User: The target is the ribonuclease P protein component from Bacillota.

Target sequence: MVKRSDALRRKKEFRYTYRAGKSCGGKLLSLVFAKNRGSSVKIGFSVSKKIGNAVVRNRVKRRMREAVTPMIPAIKGGMNLIFIARDAIVEAPFLEIRESMLSQLRRAELLRAEEPV

Starting minibinder: QNENEILDFSGLSDEEKDQIESLMLYAEKLANNEELSEEEIIEKLGEKYAILMQKMSPEIFNKILIRASEFHSPKIVKKAAKKAKKIAKKLQ

The predicted pose of the binder on its target:
């Protein structure tokens, strides 16, 4: 579960991330990311009303949150991330959502360097 | 061949970044308006893009179109860009 300290909550944080951020696209979801002023990771989700009704949107948001939560310890600190749901996510298997997020984090160079032992 | 490419706007002025922020918020607002048809969304995005085409280089505008597809399908974004070109010519 994304902790409260790890969540983007304020409209101004979303606005800043959109303004300052870079993008990494994908079929199921997009990632917008920018440096923040702190040392923590902040993660937000955007699931627009065109994705579906409230039940569908809540399910999509929950699945995105569940997919990213185990990855949080490996994500570079001091970053704002916004994951934006796209239409194809609604019918996507959970594993595909997870793989898409991981691929985006890798391509965006947002994962901490882990030296092989 | 590559929606996987990282879009980076680091070379833009503060005014240009304000325009990107404004576009992203507007595109999100349209995606959350349940009363708009697809054609109405295409027209409203096209009007916004026509304004941006006059303010930005073609290279930057093309990056903005890719960024805009984050809230709307690439099909809608492409149709809106075509309308924007027509609108921009009429305003000349």
């Amino acid at each position: 579960m994304v902790k409260r300290s790890d969540a983007l909550r304020r409209k101004k944080e979303f606005r800043y991330t959109y303004r300052a951020g870079k993008s990494c696209g994908g079929k199921l979801l997009s990632l917008v990311f920018a440096k923040n002023r702190g040392s923590s990771v902040k993660i937000g989700f955007s699931v627009s009303k065109k994705i579906g009704n409230a039940v569908v949107r809540n399910r999509v948001k929950r699945r995105m949150r569940e997919a990213v939560t185990p990855m949080i310890p490996a994500i570079k600190g001091g970053m704002n991330l916004i994951f934006i749901a796209r239409d194809a996510i609604v019918e996507a298997p959970f594993l595909e959502i997870r793989e898409s997020m991981l691929s985006q984090l890798r391509r965006a160079e947002l994962l901490r360097a882990e030296e092989p032992v | 061949q590559n929606e996987n490419e990282i879009l980076d706007f680091s070379g833009l002025s503060d005014e240009e970044k304000d325009q990107i922020e404004s576009l992203m918020l507007y595109a999100e607002k349209l995606a959350n308006n349940e009363e708009l048809s697809e054609e109405e969304i295409i027209e409203k995005l096209g009007e916004k893009y026509a304004i941006l085409m006059q303010k930005m280089s073609p290279e930057i505008f093309n990056k903005i179109l890719i960024r805009a597809s984050e809230f709307h399908s690439p099909k809608i974004v492409k149709k809106a860009a075509k309308k924007a070109k027509k609108i921009a010519k009429k305003l000349q």

Advisor: All structures and effects on binding discussed here are computed predictions, not measurements.

User: What happens to binding when the binder carries F71Q?

Advisor: It is predicted to deteriorate. Phe71, in the binder's third helix, rests against target Tyr18 and Ile84. Glutamine keeps only Ile84, and binder Leu25 and Glu28 also lose contacts with Tyr18. A polar amide probably suits this hydrophobic patch less well. The starting design remains the current lead.

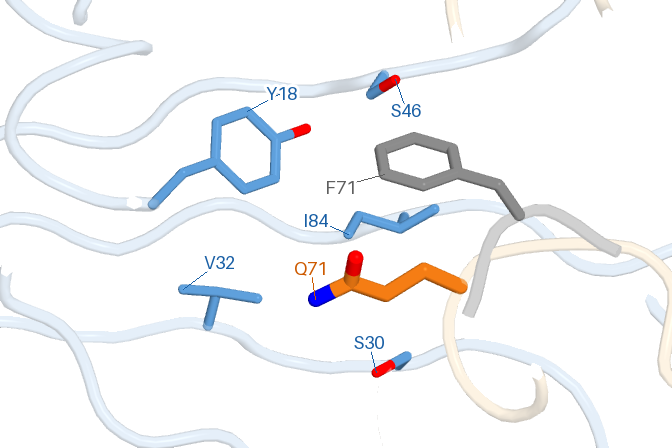
F71Q near target Tyr18 and Ile84, with the old side chain gray, the new one orange and target residues blue. Dashes in these pictures mark polar contacts in a single prediction; the text counts only contacts that most of the models share.

User: Would you keep the L91Q variant or drop it?

Advisor: Either way; predicted binding hardly shifts. Neither leucine nor glutamine at this spot in the binder's fourth helix makes steady target contact. Leu91 stays.

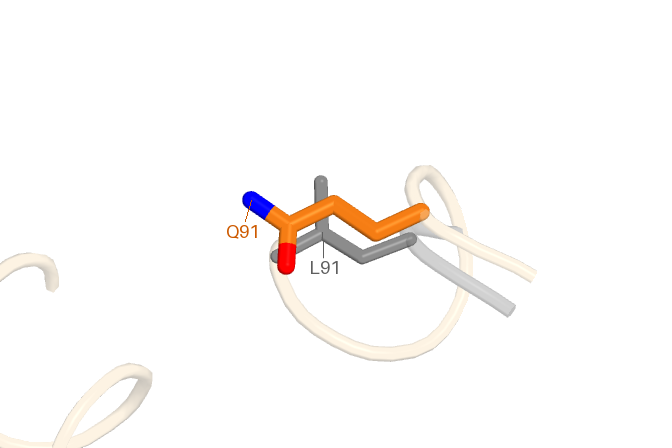
L91Q, with no target residue close enough to show.

User: Is D18Y/E21A a neutral change?

Advisor: No, it is predicted to be detrimental. In the binder's first helix, Asp18 forms a salt bridge with target Arg19, and Glu21 with Arg15 and Arg19. The new tyrosine only grazes Arg19, while alanine lies against target Tyr18 and Arg19. Binder Asp14 and Lys17 lose Arg19 too. Removing negative charge opposite these arginines probably hurts, though neither replacement can be singled out. Both are dropped.

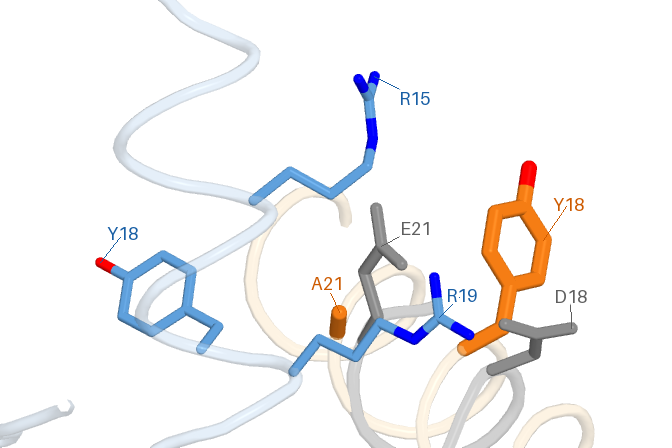
D18Y/E21A beside target Arg15, Tyr18 and Arg19.

User: Does E70L weaken or strengthen the binder's grip?

Advisor: It strengthens the modelled grip. Glu70, in the binder's third helix, hydrogen-bonds to target Ser23 and touches Ser30. Leucine gives up the bond but keeps Ser30. This sheet surface, near target Val32 and Ile84, may prefer a nonpolar neighbour to a partly buried charge. This variant becomes the current lead.

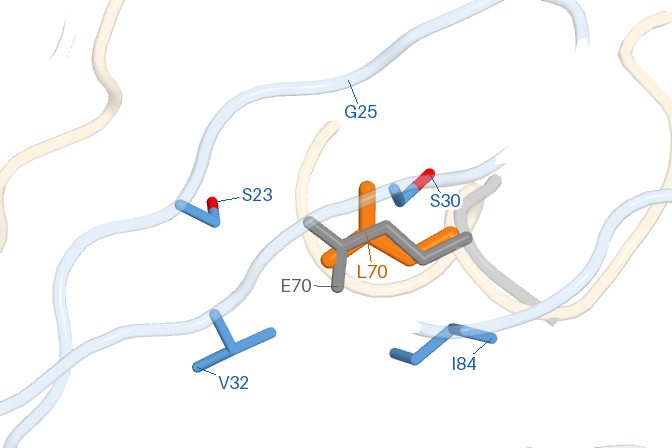
E70L facing target Ser23, Ser30, Val32 and Ile84.

User: What does L25Y do to binding?

Advisor: Predicted binding declines. From the binder's first helix, Leu25 nestles against target Arg15 and Tyr18. Tyrosine merely brushes Arg15, and binder Glu28 also loses Tyr18, suggesting that the larger ring fits poorly. Leu25 stays.

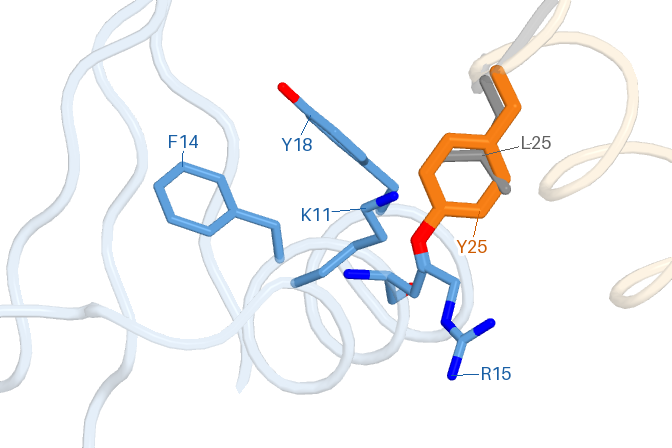
L25Y near target Arg15 and Tyr18.

User: Would you keep A68G or drop it?

Advisor: Keep it; binding is expected to improve. Neither alanine nor glycine at this position in the binder's third helix steadily touches the target, so the contacts don't explain the gain. The current lead now carries E70L/A68G.

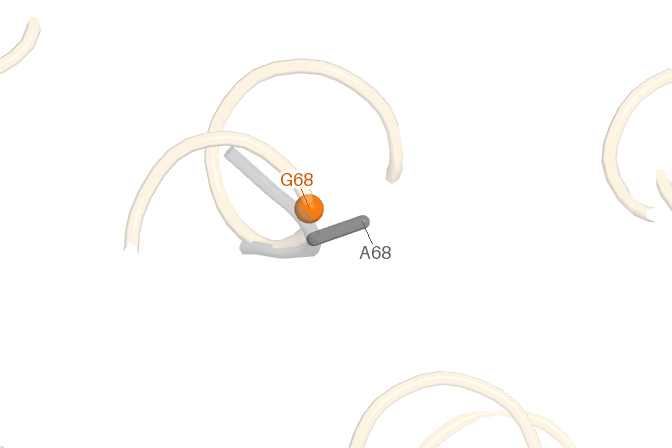
A68G, with no target residue in range.

User: Is I20P neutral for binding?

Advisor: No, it is predicted to be very detrimental. Binder Ile20 only skims target Tyr18, and proline makes no steady contact. Proline lacks the backbone hydrogen a helix needs, so it may distort the first helix, which would explain binder Asp14 and Lys17 losing contacts with target Arg19. Ile20 stays.

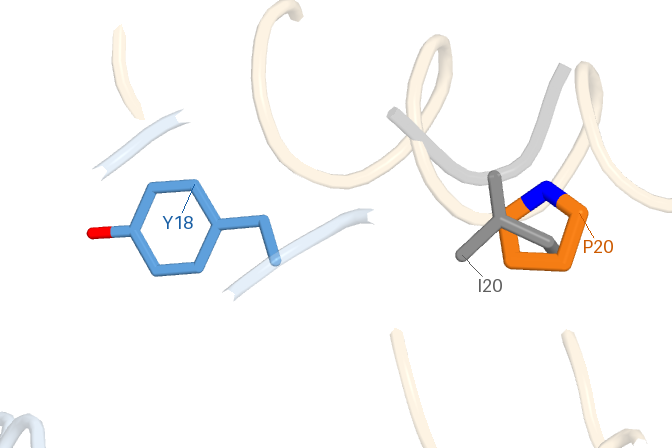
I20P beside target Tyr18.

User: Does G46A loosen or tighten the grip?

Advisor: Neither; the computed grip is essentially unchanged. Position 46, in the binder's second helix, has no lasting target contact with either residue. Gly46 is retained.

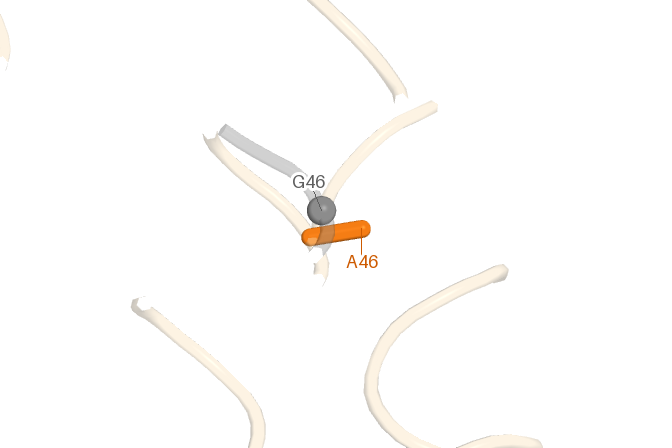
G46A, with no target residue near enough to draw.

User: What happens to binding with D18Y/L70Q?

Advisor: It is predicted to worsen. Tyrosine at binder position 18 leans on target Arg19 but cannot replace the aspartate's salt bridge, and binder Asp14 and Lys17 again lose contacts there. Binder Gln70 keeps target Ser30 and restores the hydrogen bond to Ser23. Lost charge, renewed polarity at position 70, or both could be responsible. The current lead stands.

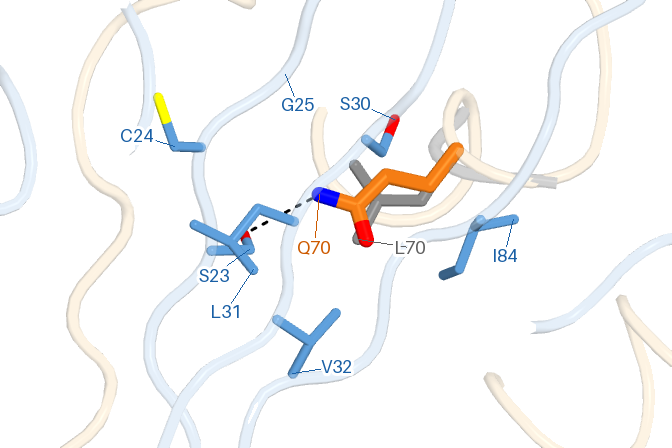
The L70Q replacement near target Ser23 and Ser30.

User: Would you keep or drop E21D/E28T?

Advisor: Drop it; predicted binding suffers badly. Both positions lie in the binder's first helix. Asp21 keeps the salt bridge to target Arg15 but loses the one to Arg19. Thr28 makes no steady contact, whereas Glu28 hydrogen-bonds to target Tyr18 and Ser46. The backbone bond from binder Ala31 to target Lys50 also disappears. The shorter side chains probably lack reach, though their separate effects are unknown.

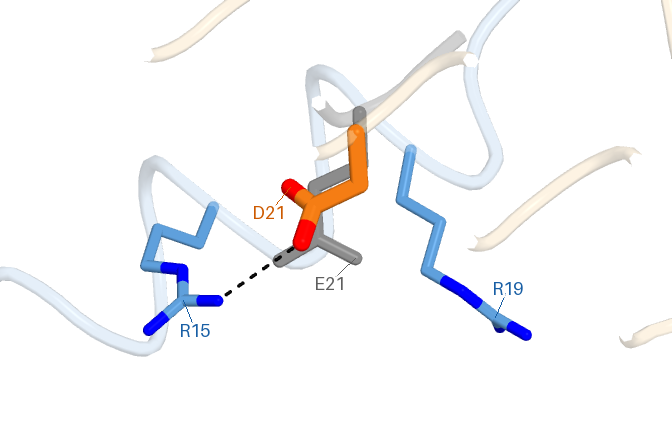
The E21D replacement opposite target Arg15 and Arg19.

User: Is H72F a neutral change?

Advisor: Yes, it is predicted to be about neutral. This binder loop residue hydrogen-bonds to target Arg86 through a backbone link that survives the replacement. Phenylalanine adds contact with target Lys50, without evident benefit. His72 stays.

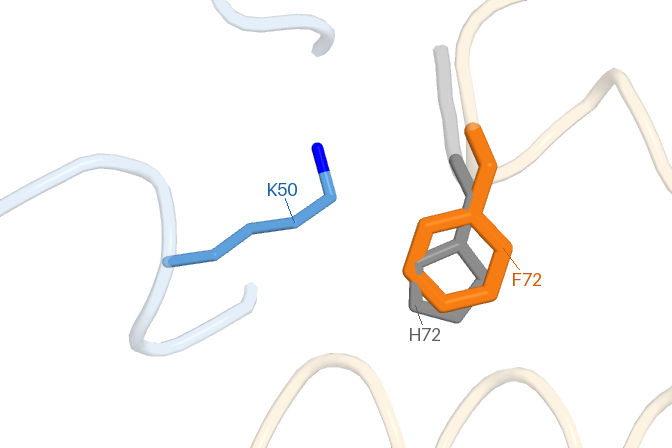
H72F next to target Lys50.

User: Does A31L weaken or strengthen the grip?

Advisor: It greatly weakens the modelled grip. Ala31, late in the binder's first helix, sits against target Lys50 and shares a backbone hydrogen bond with it. Leucine loses both, and binder Leu25 and Glu28 lose contacts with target Tyr18. Its bulk probably prevents the backbones from approaching closely. Ala31 stays.

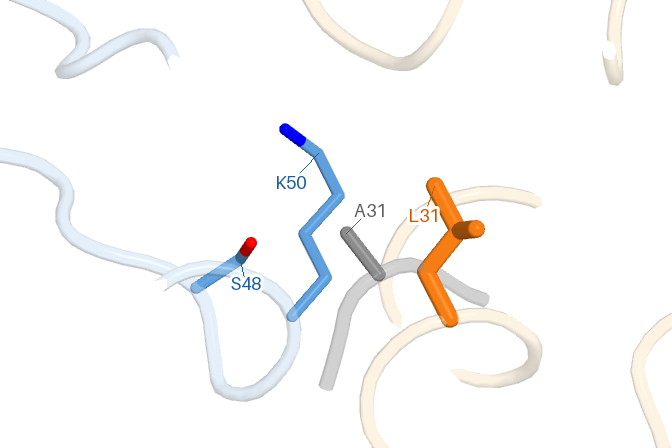
A31L near target Ser48 and Lys50.

User: How does binding respond to A27L/L70F?

Advisor: It is predicted to improve. Where binder Leu70 touches only target Ser30, phenylalanine spreads across Ser23, Gly25, Ser30, Val32 and Ile84. Position 27, in the binder's first helix, has no steady target contact before or after. Binder Glu28 and Phe71 lose target Tyr18, so those contacts appear dispensable here. The ring's broad coverage is a plausible explanation, but Leu27 may contribute indirectly. Both join the current lead.

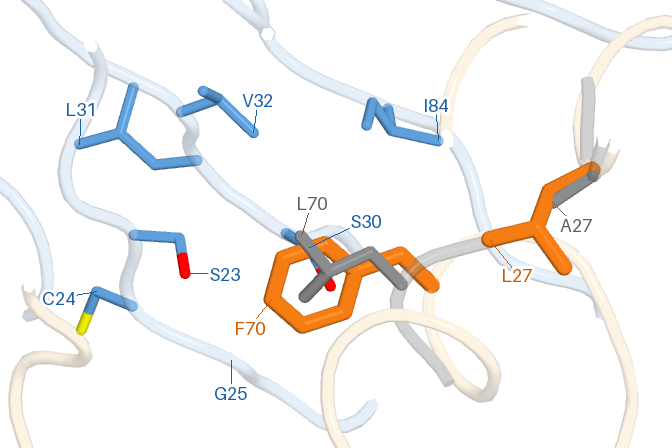
A27L/L70F with target Ser23, Gly25, Ser30, Val32 and Ile84.

User: Would you keep the E5A variant or drop it?

Advisor: Either way; expected binding stays level. In the binder's opening loop, glutamate and alanine alike only brush target Ser23 and Cys24, so this side chain seems to matter little. Glu5 stays.

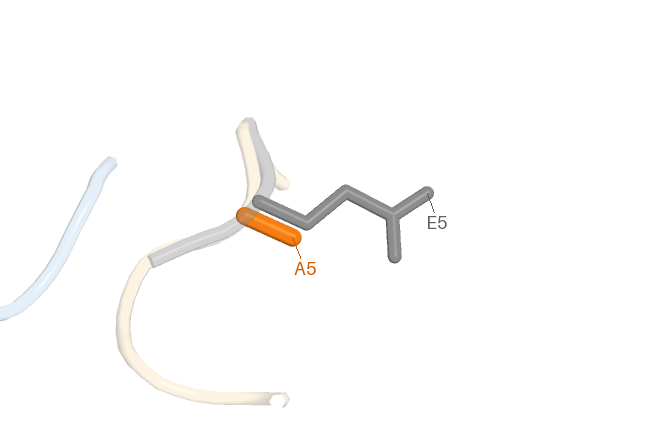
E5A, shown without any target residue.

User: Is E34D neutral as far as binding goes?

Advisor: Yes, according to the prediction. Glu34, in the loop after the binder's first helix, rests on target Lys49. The shorter aspartate scarcely reaches it, while binder Glu28 regains its hydrogen bond to target Tyr18. The current lead keeps Glu34.

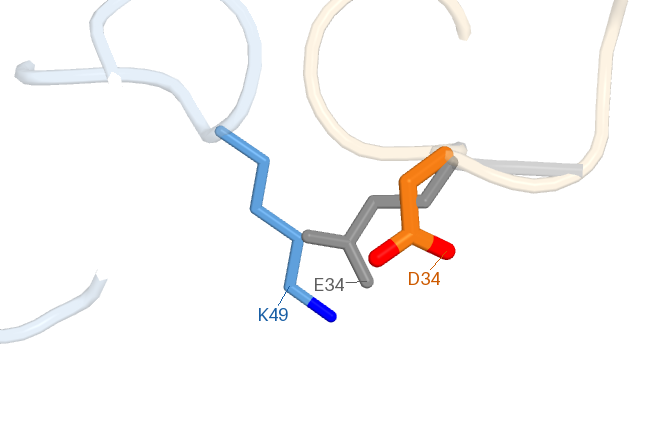
E34D beside target Lys49.

User: Does I6L loosen or tighten the grip?

Advisor: Neither; the predicted grip is much the same. Ile6, in the binder's opening loop, touches target Lys22, Cys24, Arg107 and Ala108. Leucine trades these for Phe33, and binder Phe70 picks up Cys24. The site seems to accommodate either hydrophobic shape. Ile6 stays.

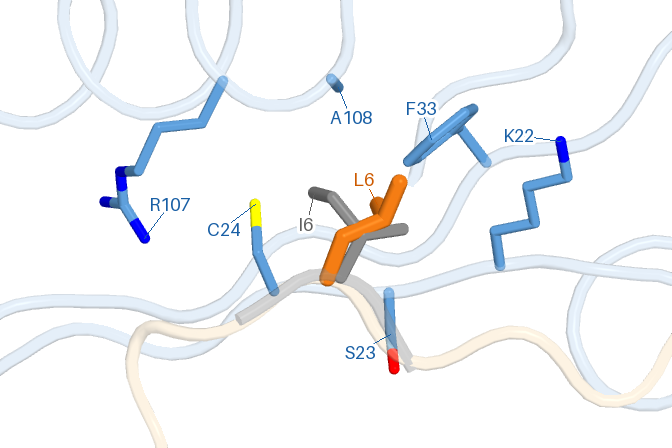
I6L among target Lys22, Cys24, Phe33, Arg107 and Ala108.

User: What happens to binding with D18E/M24I?

Advisor: It is predicted to deteriorate sharply. In the binder's first helix, Glu18 preserves the salt bridge to target Arg19, and Ile24, like methionine, touches target Tyr18. Elsewhere, binder Glu21 loses its salt bridge to target Arg15, and binder Arg67 no longer nestles against target Ser23. Branched isoleucine or longer glutamate might shift the helix, but the contacts don't readily explain so large a drop. Neither is kept.

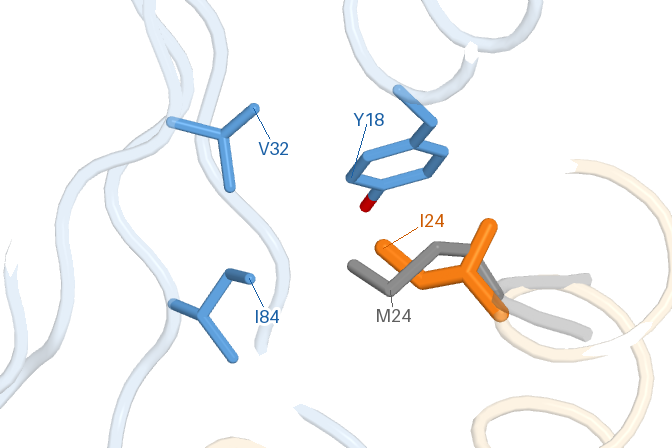
The M24I replacement near target Tyr18, Val32 and Ile84.

User: Which design comes out best overall?

Advisor: The one carrying A27L/A68G/E70F relative to the start. It is predicted to bind far better than the starting design, with a confidently modelled interface.

Its sequence: QNENEILDFSGLSDEEKDQIESLMLYLEKLANNEELSEEEIIEKLGEKYAILMQKMSPEIFNKILIRGSFFHSPKIVKKAAKKAKKIAKKLQ

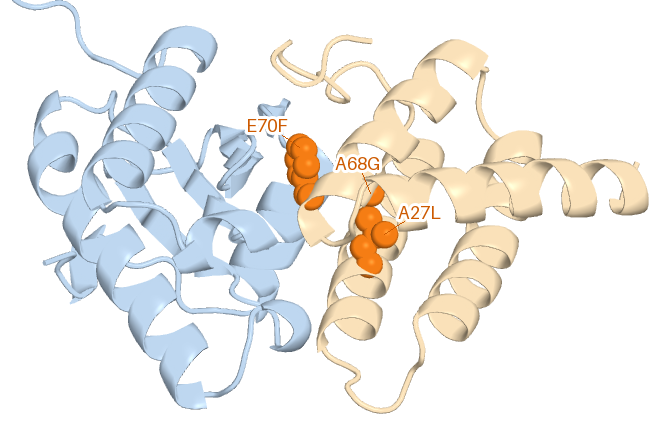
The final complex, with the target pale blue, the binder pale orange and side chains differing from the start as orange spheres.

User: What does this target want from a binder?

Advisor: The predictions favor nonpolar side chains over the target's sheet: leucine at binder position 70, or phenylalanine there together with Leu27, and phenylalanine at 71 against target Ile84. They also favor binder Gly68, for reasons the contacts leave open.

Along the binder's first helix, they favor keeping acidic Asp14, Asp18 and Glu21 opposite the target's Arg15 and Arg19 patch, Met24 and Leu25 against target Tyr18, Glu28 reaching target Ser46, and small Ala31 against target Lys50. Support for binder Asp18, Glu21, Met24 and Glu28 comes from paired replacements, while Asp14 rests on contacts alone. The binder's opening loop pairs its backbone with target Ser23 and Gly25, and accepts isoleucine or leucine at position 6.

The predictions argue against proline within the first helix, extra bulk at binder positions 25 and 31, a polar residue at 71, and stripping or shortening the acidic side chains at the heart of the interface. Even replacements that preserve charge or hydrophobicity can be costly together, as D18E/M24I suggests.